# A two-helix minibinder against a DUF3224 domain

A phenylalanine on one of the target's strands was the landmark of this site, with side chains from both binder helices gathered around it. The target was a bacterial DUF3224 domain-containing protein, and the binder was a 76-residue miniprotein.

Target sequence: MPQAVGTFETEWDERVHDEEEGVSRFSATVSKVFRGDLDGTASLQVLRTVGQVRTSAGYVAMERVNATLHGRSGTFVLQHNGTMSGGKFALSVVMVPDSGTGELKGLAGEMVIVNADGKHSYAFDYTLAD

Starting binder: DKKEALKELKENFQQSMEFMEFFEGIEENHQKKIKKDGKNDKKEKKALEIVERQYEVAKELKEEYEKQIEELEKEQ

Every complex here was a computer model, and every binding outcome a prediction rather than a measurement.

That landmark was the target's Phe89. The binder's first helix ran past it toward the target's Trp12, while the second lay against Arg48 and the loop carrying Arg54. Each mutant was made from, and compared with, the best design so far, called the baseline.

## N29I/K43W

The binder's Asn29 rested on the target's Trp12 and Asp13, while its Lys43 only grazed Val16. Predicted affinity fell sharply. The mutant gave no reliable bound model, so there were no new contacts to explain the loss or assign it to either substitution.

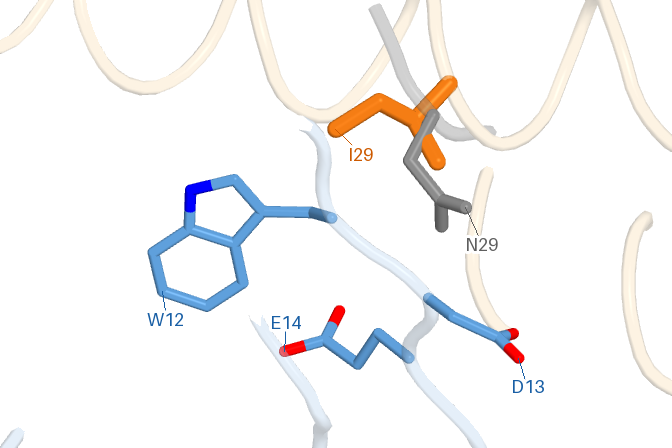
N29I near the target's Trp12, Asp13 and Glu14, with the old side chain gray, the new one orange and target residues blue. Dashes in these pictures mark polar contacts in a single prediction; the text counts only contacts that most of the models share.

## E18V

Glu18, on the first helix, lay against the target's Leu91 and Ile113 and hydrogen-bonded to the Ile113 backbone. With valine there, predicted affinity rose, and this became the baseline. Val18 contacted Ile113 and Val114, while the binder's Gln14 moved its backbone hydrogen bond from Ile113 to Asn115. A small hydrocarbon probably suited this greasy patch better than a carboxylate, which is costly to strip of water.

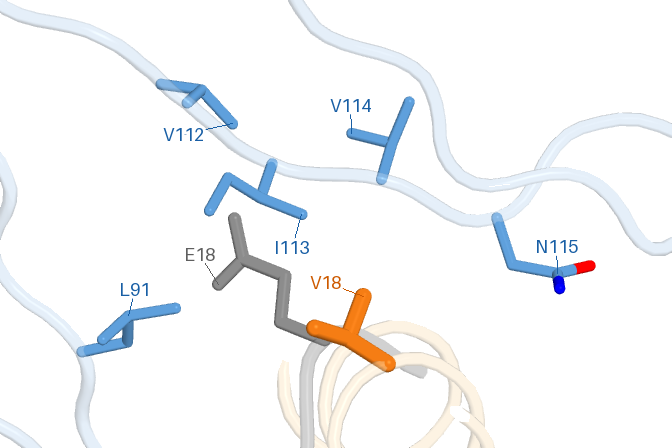
E18V beside the target's Leu91, Ile113, Val114 and Asn115.

## H30W/V57G

His30 touched and hydrogen-bonded to the target's Glu14, and Val57, on the second helix, sat against Thr55 and Met84. The mutant was predicted to bind better, and both substitutions were carried forward. Trp30 kept the hydrogen bond and spread across the target's Arg15, Val16 and Phe26, whereas Gly57 hardly reached the target. The broader ring was a plausible source of the gain, though neither change was tested alone.

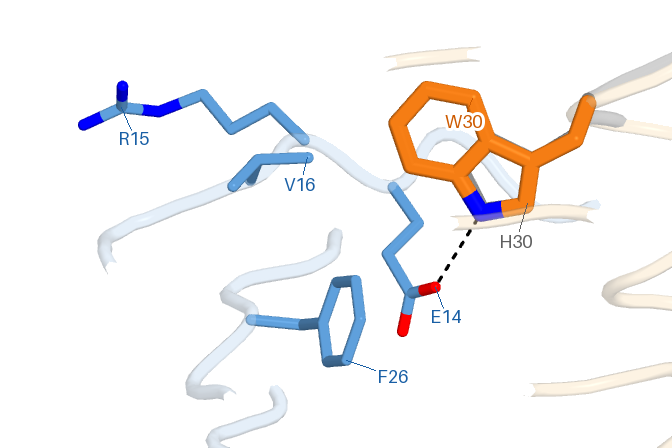
H30W with the target's Glu14, Arg15, Val16 and Phe26.

## E21M/I26T

Glu21 hydrogen-bonded to the target's Asn115 and His120, and Ile26 leaned on Trp12 and Arg48. The predicted effect was negative, so the baseline stood. Met21 touched the same partners without hydrogen bonds, and Thr26 contacted Trp12 and Glu14 but left Arg48. The smaller, more polar threonine may have covered that surface less well, although the two substitutions were not separated.

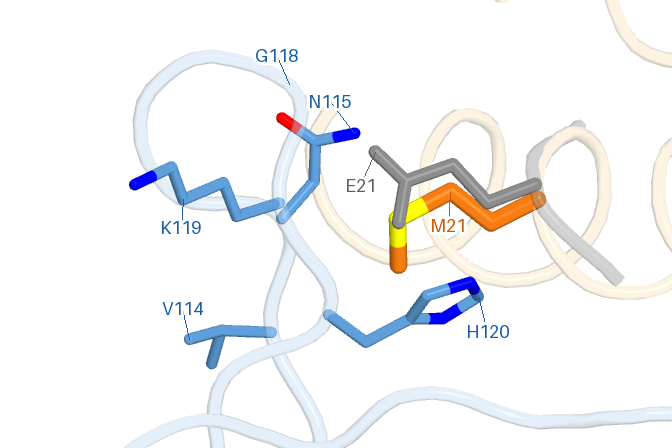
E21M near the target's Asn115, Lys119 and His120.

## E21G/R53D

This mutant removed the Glu21 side chain that bonded to the target's Asn115 and His120, and reversed the charge of Arg53, which lay against the target's Arg54. Predicted affinity hardly moved, and neither substitution was kept. Gly21 made only glancing contact, while Asp53 formed a salt bridge with Arg54. Either the changes offset each other or neither exposed interaction was worth much.

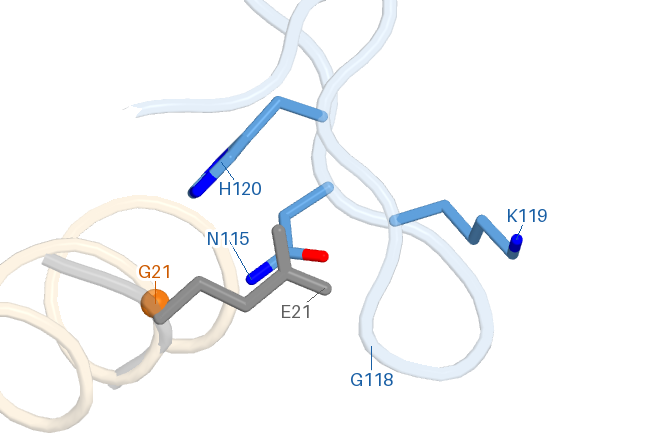
E21G beside the target's Asn115, Gly118 and His120.

## G25W/A47K

The binder's Gly25 just brushed the target's Trp12, and its Ala47 sat on Phe26. The result was a large predicted loss, with no dependable bound arrangement. Tryptophan might have crowded a spot where the helix passed close to the target, or lysine's charge might have been unwelcome beside Phe26, but no contacts were available to decide.

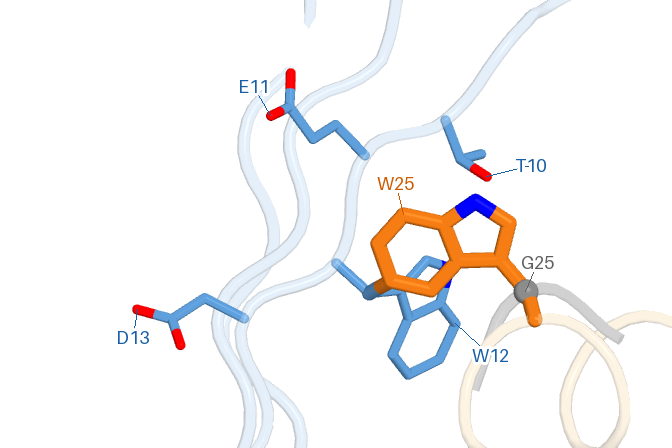
G25W near the target's Glu11, Trp12 and Asp13.

## E21N/N29F

Glu21 still held the target's Asn115 and His120, while Asn29 lay along Trp12, Asp13 and Glu14, bonding to the Glu14 backbone. The mutant was predicted to bind about as well as the baseline, which stayed. Asn21 touched His120 and bonded to the Gly118 backbone. Phe29 covered the same stretch as before without a hydrogen bond, and the binder's Lys33 lost its polar contacts. Added ring surface may have made up for the missing bonds.

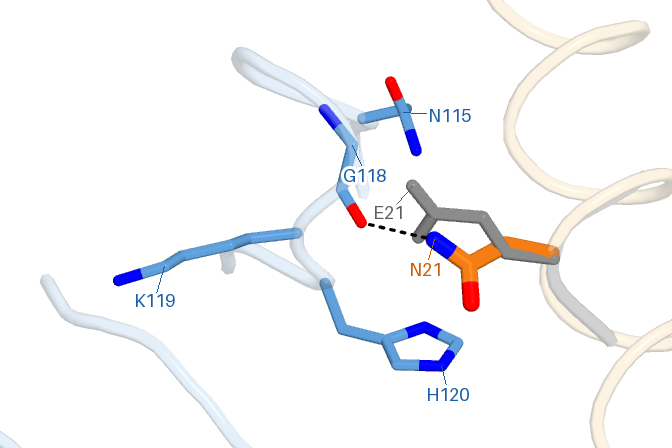
E21N with the target's Asn115, Gly118 and His120.

## F22M/Q54N

Phe22 contacted the target's Leu91 and His120. The binder's Gln54 touched Val50 and hydrogen-bonded to Arg48 and to the backbone of the target's Arg54. The predicted effect was neutral, and the baseline was retained. Met22 settled against Trp12 and Tyr59, and Asn54 reproduced the glutamine's contacts. Each substitution preserved its position's chemistry, hydrophobic or amide, which probably explained the tolerance.

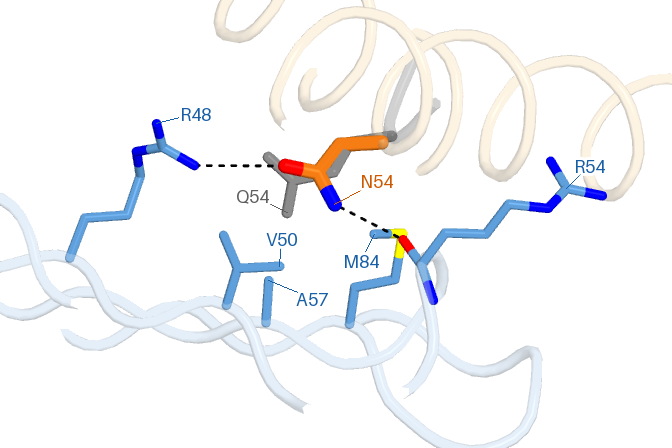
Q54N among the target's Arg48, Val50 and Arg54.

## I50F/Q54R

Ile50 nestled against the target's Val50 and Arg54, one helical turn from Gln54 and its bond to Arg48. Predicted affinity decreased steeply, and no trustworthy complex emerged. A new arginine near the target's Arg48 and Arg54 could have been repelled, and phenylalanine could have been too bulky, but both explanations remained conjecture.

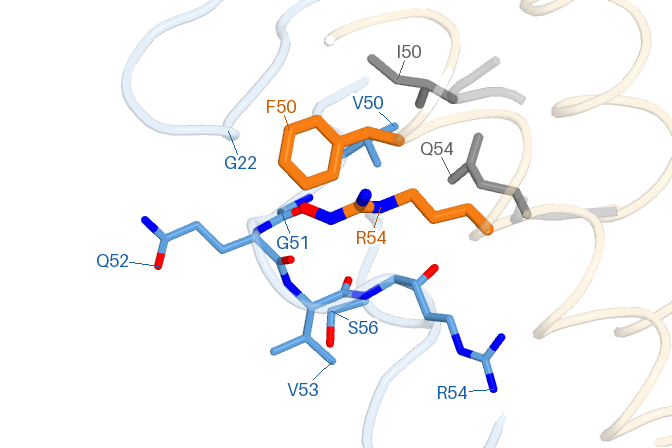
I50F/Q54R near the target's Val50, Val53 and Arg54.

## I26D/Q54E

Acids replaced two neighbors of the target's Arg48: Ile26, which also touched Trp12, and Gln54, which hydrogen-bonded to the arginine. This mutant was predicted to bind far worse. Asp26 did form a salt bridge with Arg48, but it left Trp12 and approached the like charge of the target's Glu14. Glu54 lost the Arg48 bond and engaged the Thr55 backbone. The new ion pair apparently could not repay the repulsion, lost packing and likely desolvation costs.

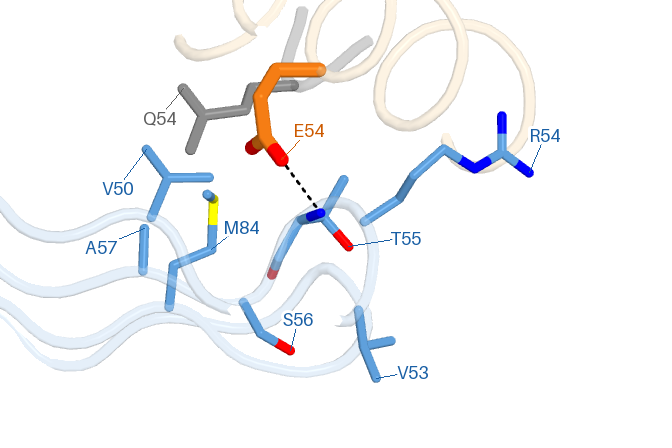
Q54E beside the target's Val50, Arg54 and Thr55.

## K33W/K46Y

Both binder lysines made salt bridges, Lys33 with the target's Asp13 and Lys46 with Glu19. Lys33 also bonded to the Glu14 backbone, and Lys46 sat near the like-charged Arg54. The predicted effect was strongly negative. Trp33 merely lay on Arg15, while Tyr46 touched and hydrogen-bonded to Glu19. The binder's Ile50 and Gln54 also lost hold of the target's Arg54, suggesting that the bulky rings had disturbed the wider fit.

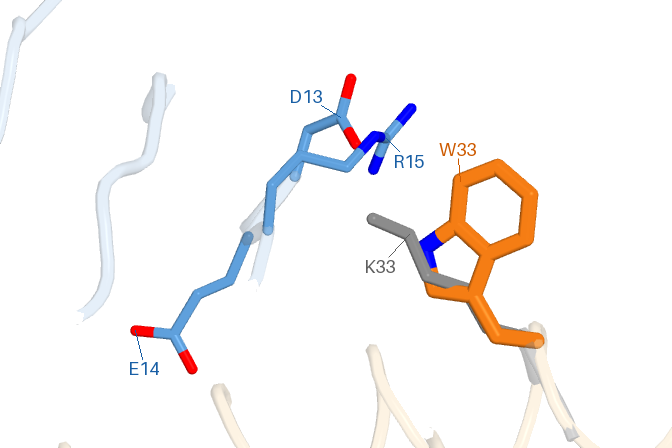
K33W along the target's Asp13, Glu14 and Arg15.

## N12Q/Q15L

Early in the first helix, Asn12 scarcely reached the target's Lys88 and Phe89, and Gln15 rested on Phe89. Predicted affinity increased, making this mutant the baseline. Gln12 lay against Lys88 and hydrogen-bonded to the Phe89 backbone, while Leu15 stayed on Phe89. The longer amide's reach and leucine's match to an aromatic ring could each have helped.

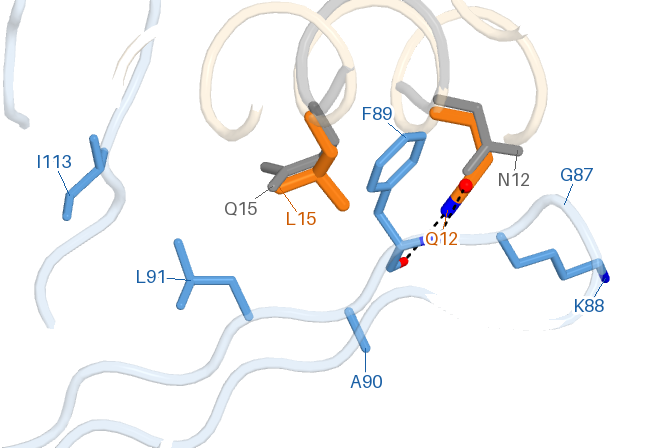
N12Q/Q15L around the target's Lys88, Phe89 and Ala90.

## K33Q

Here glutamine replaced the binder's Lys33, the partner of the target's Asp13 side chain and Glu14 backbone. There was no clear predicted gain or loss, and lysine stayed. Gln33 kept the backbone bond without the salt bridge. That bridge therefore seemed dispensable, and its loss alone was unlikely to explain K33W/K46Y.

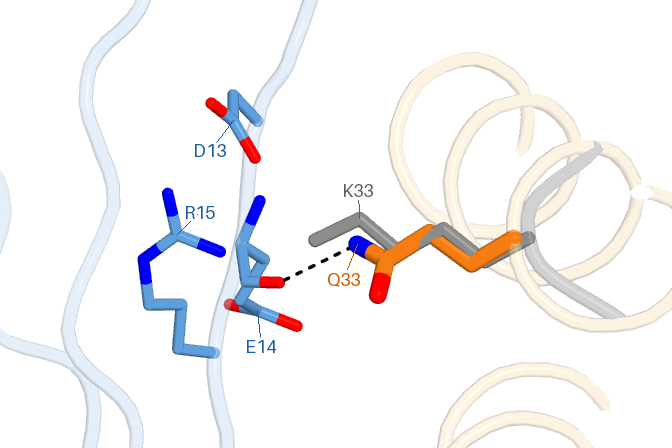
K33Q beside the target's Asp13, Glu14 and Arg15.

## K32R/A47Y

Lys32 made only fleeting contact with the target's Glu11, and Ala47 touched Phe26. Predicted affinity held level, leaving the baseline in place. Arg32 bonded to the target's Trp12 backbone, and Tyr47 reached Val16, Glu19 and Phe26, hydrogen-bonding to Glu19. The binder's Trp30 lost Val16, so the tyrosine may partly have taken over surface already covered. Bulk alone was evidently acceptable at position 47.

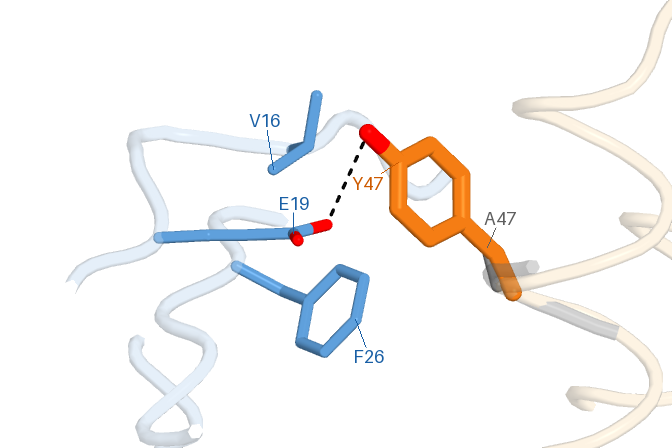
A47Y with the target's Val16, Glu19 and Phe26.

## N29S/E52Q

Asn29 spanned the target's Trp12, Asp13 and Glu14, whereas Glu52 had no lasting partner on the target. The mutant was predicted to bind much like the baseline and was set aside. Ser29 touched Trp12 and bonded to its backbone, and Gln52 remained unengaged. One backbone bond probably stood in for another.

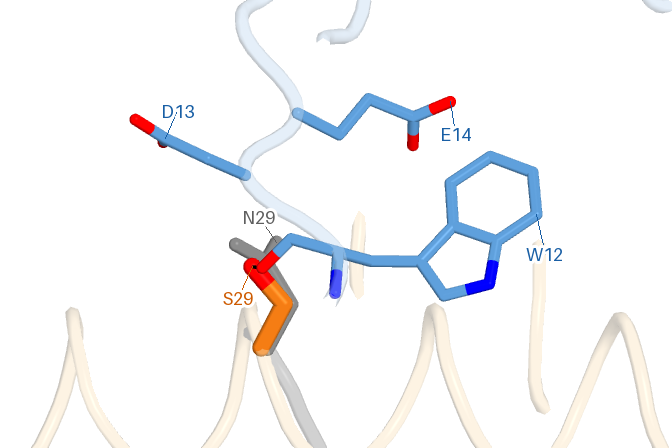
N29S near the target's Trp12, Asp13 and Glu14.

## S16A/M17K

The binder's Ser16 lay against the target's Phe89, and its Met17 against Asn115. Predicted affinity was essentially unchanged, and the baseline remained. Ala16 and Lys17 kept those same partners, presumably because alanine was similarly small and lysine offered a similarly long, flexible chain.

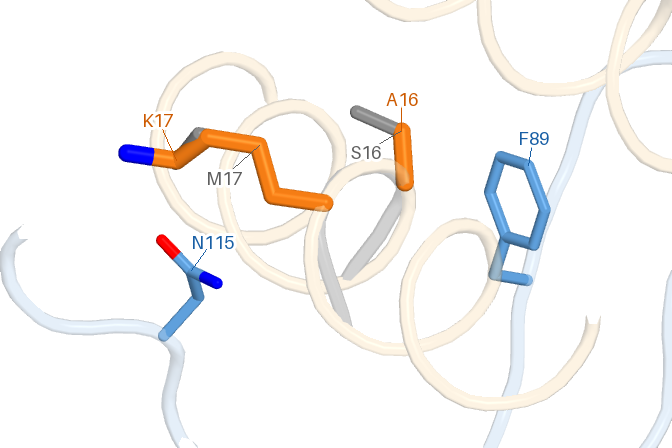
S16A/M17K with the target's Phe89 and Asn115.

## F22M/A47Q

In this baseline Phe22 contacted the target's Tyr59 and Leu91, and Ala47 still sat on Phe26. The pair made little predicted difference and was not adopted. Met22 again lay on Trp12 and Tyr59, while Gln47 touched Val16 and Phe26. Position 22 appeared to accept a sizeable hydrophobic side chain with or without a ring.

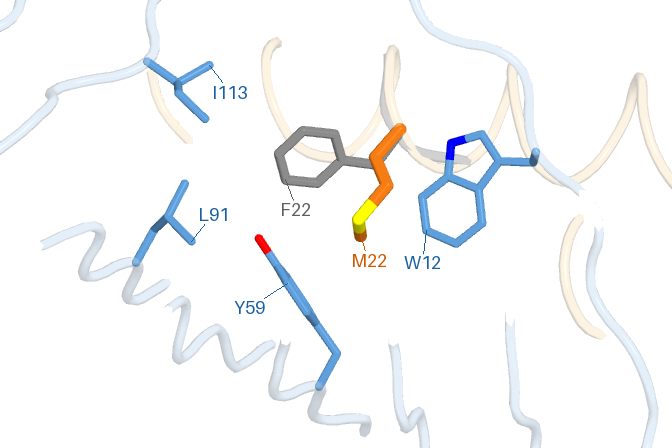
F22M among the target's Trp12, Tyr59 and Leu91.

## S16A/E21G

Ser16 bordered the target's Phe89, and Glu21 hydrogen-bonded to Asn115 and His120. Predicted affinity stayed about the same, as did the baseline. Ala16 held its contact, Gly21 nearly lost touch, and the binder's Gln14 let go of Asn115. The Glu21 bonds thus seemed to contribute little, pointing to I26T as the likelier cause of the predicted loss with E21M/I26T.

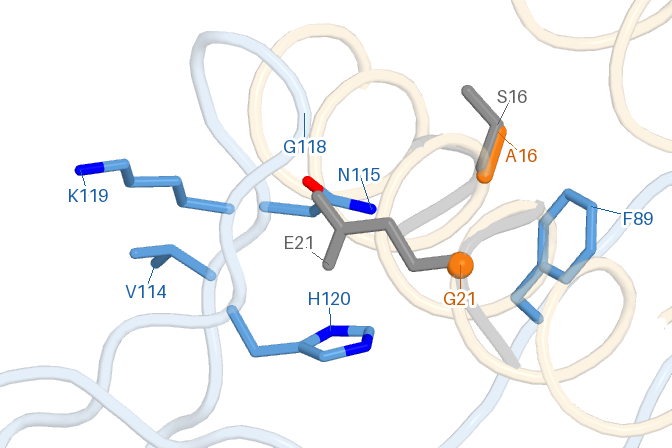
S16A/E21G near the target's Phe89, Asn115 and His120.

## The resulting design

The best design overall was the N12Q/Q15L mutant, carrying N12Q/Q15L/E18V/H30W/V57G relative to the start. It was predicted to bind far better than the starting binder, with a confidently modeled interface.

Final binder: DKKEALKELKEQFQLSMVFMEFFEGIEENWQKKIKKDGKNDKKEKKALEIVERQYEGAKELKEEYEKQIEELEKEQ

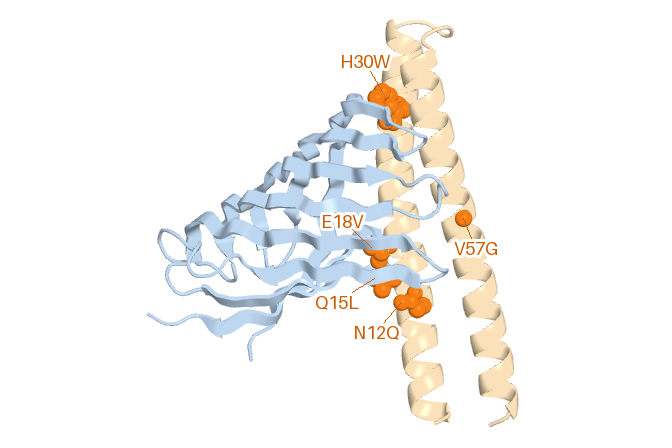
The whole final complex, with the target pale blue, the binder pale orange and side chains that differ from the start as orange spheres.

## What this target wanted

The predictions favored hydrophobic cover along the target's strands. The binder's Leu15, Phe19, Ala58 and Leu61 surrounded Phe89, though only the first was varied. A small nonpolar residue at binder position 18 suited Ile113 and Val114, the only predicted gain traced to a single substitution. Phenylalanine or methionine served at 22, isoleucine was preferred at 26 beside Trp12, and tryptophan at 30, introduced with Gly57, spanned Glu14 to Val16 and Phe26.

Among polar contacts, the models favored neutral amides: glutamine at binder position 12 reaching the Phe89 backbone, and glutamine or asparagine at 54 beside Arg48. Binder positions 16, 17, 21, 29, 32, 33, 47 and 53 each accepted some replacements, and extra salt bridges brought no evident benefit.

The predictions argued against polar or acidic residues at binder position 26, either charge at 54, and the pairs N29I/K43W, G25W/A47K, I50F/Q54R and K33W/K46Y, each of which introduced a large aromatic ring. All these warnings came from double substitutions, so they applied most firmly to the combinations tested.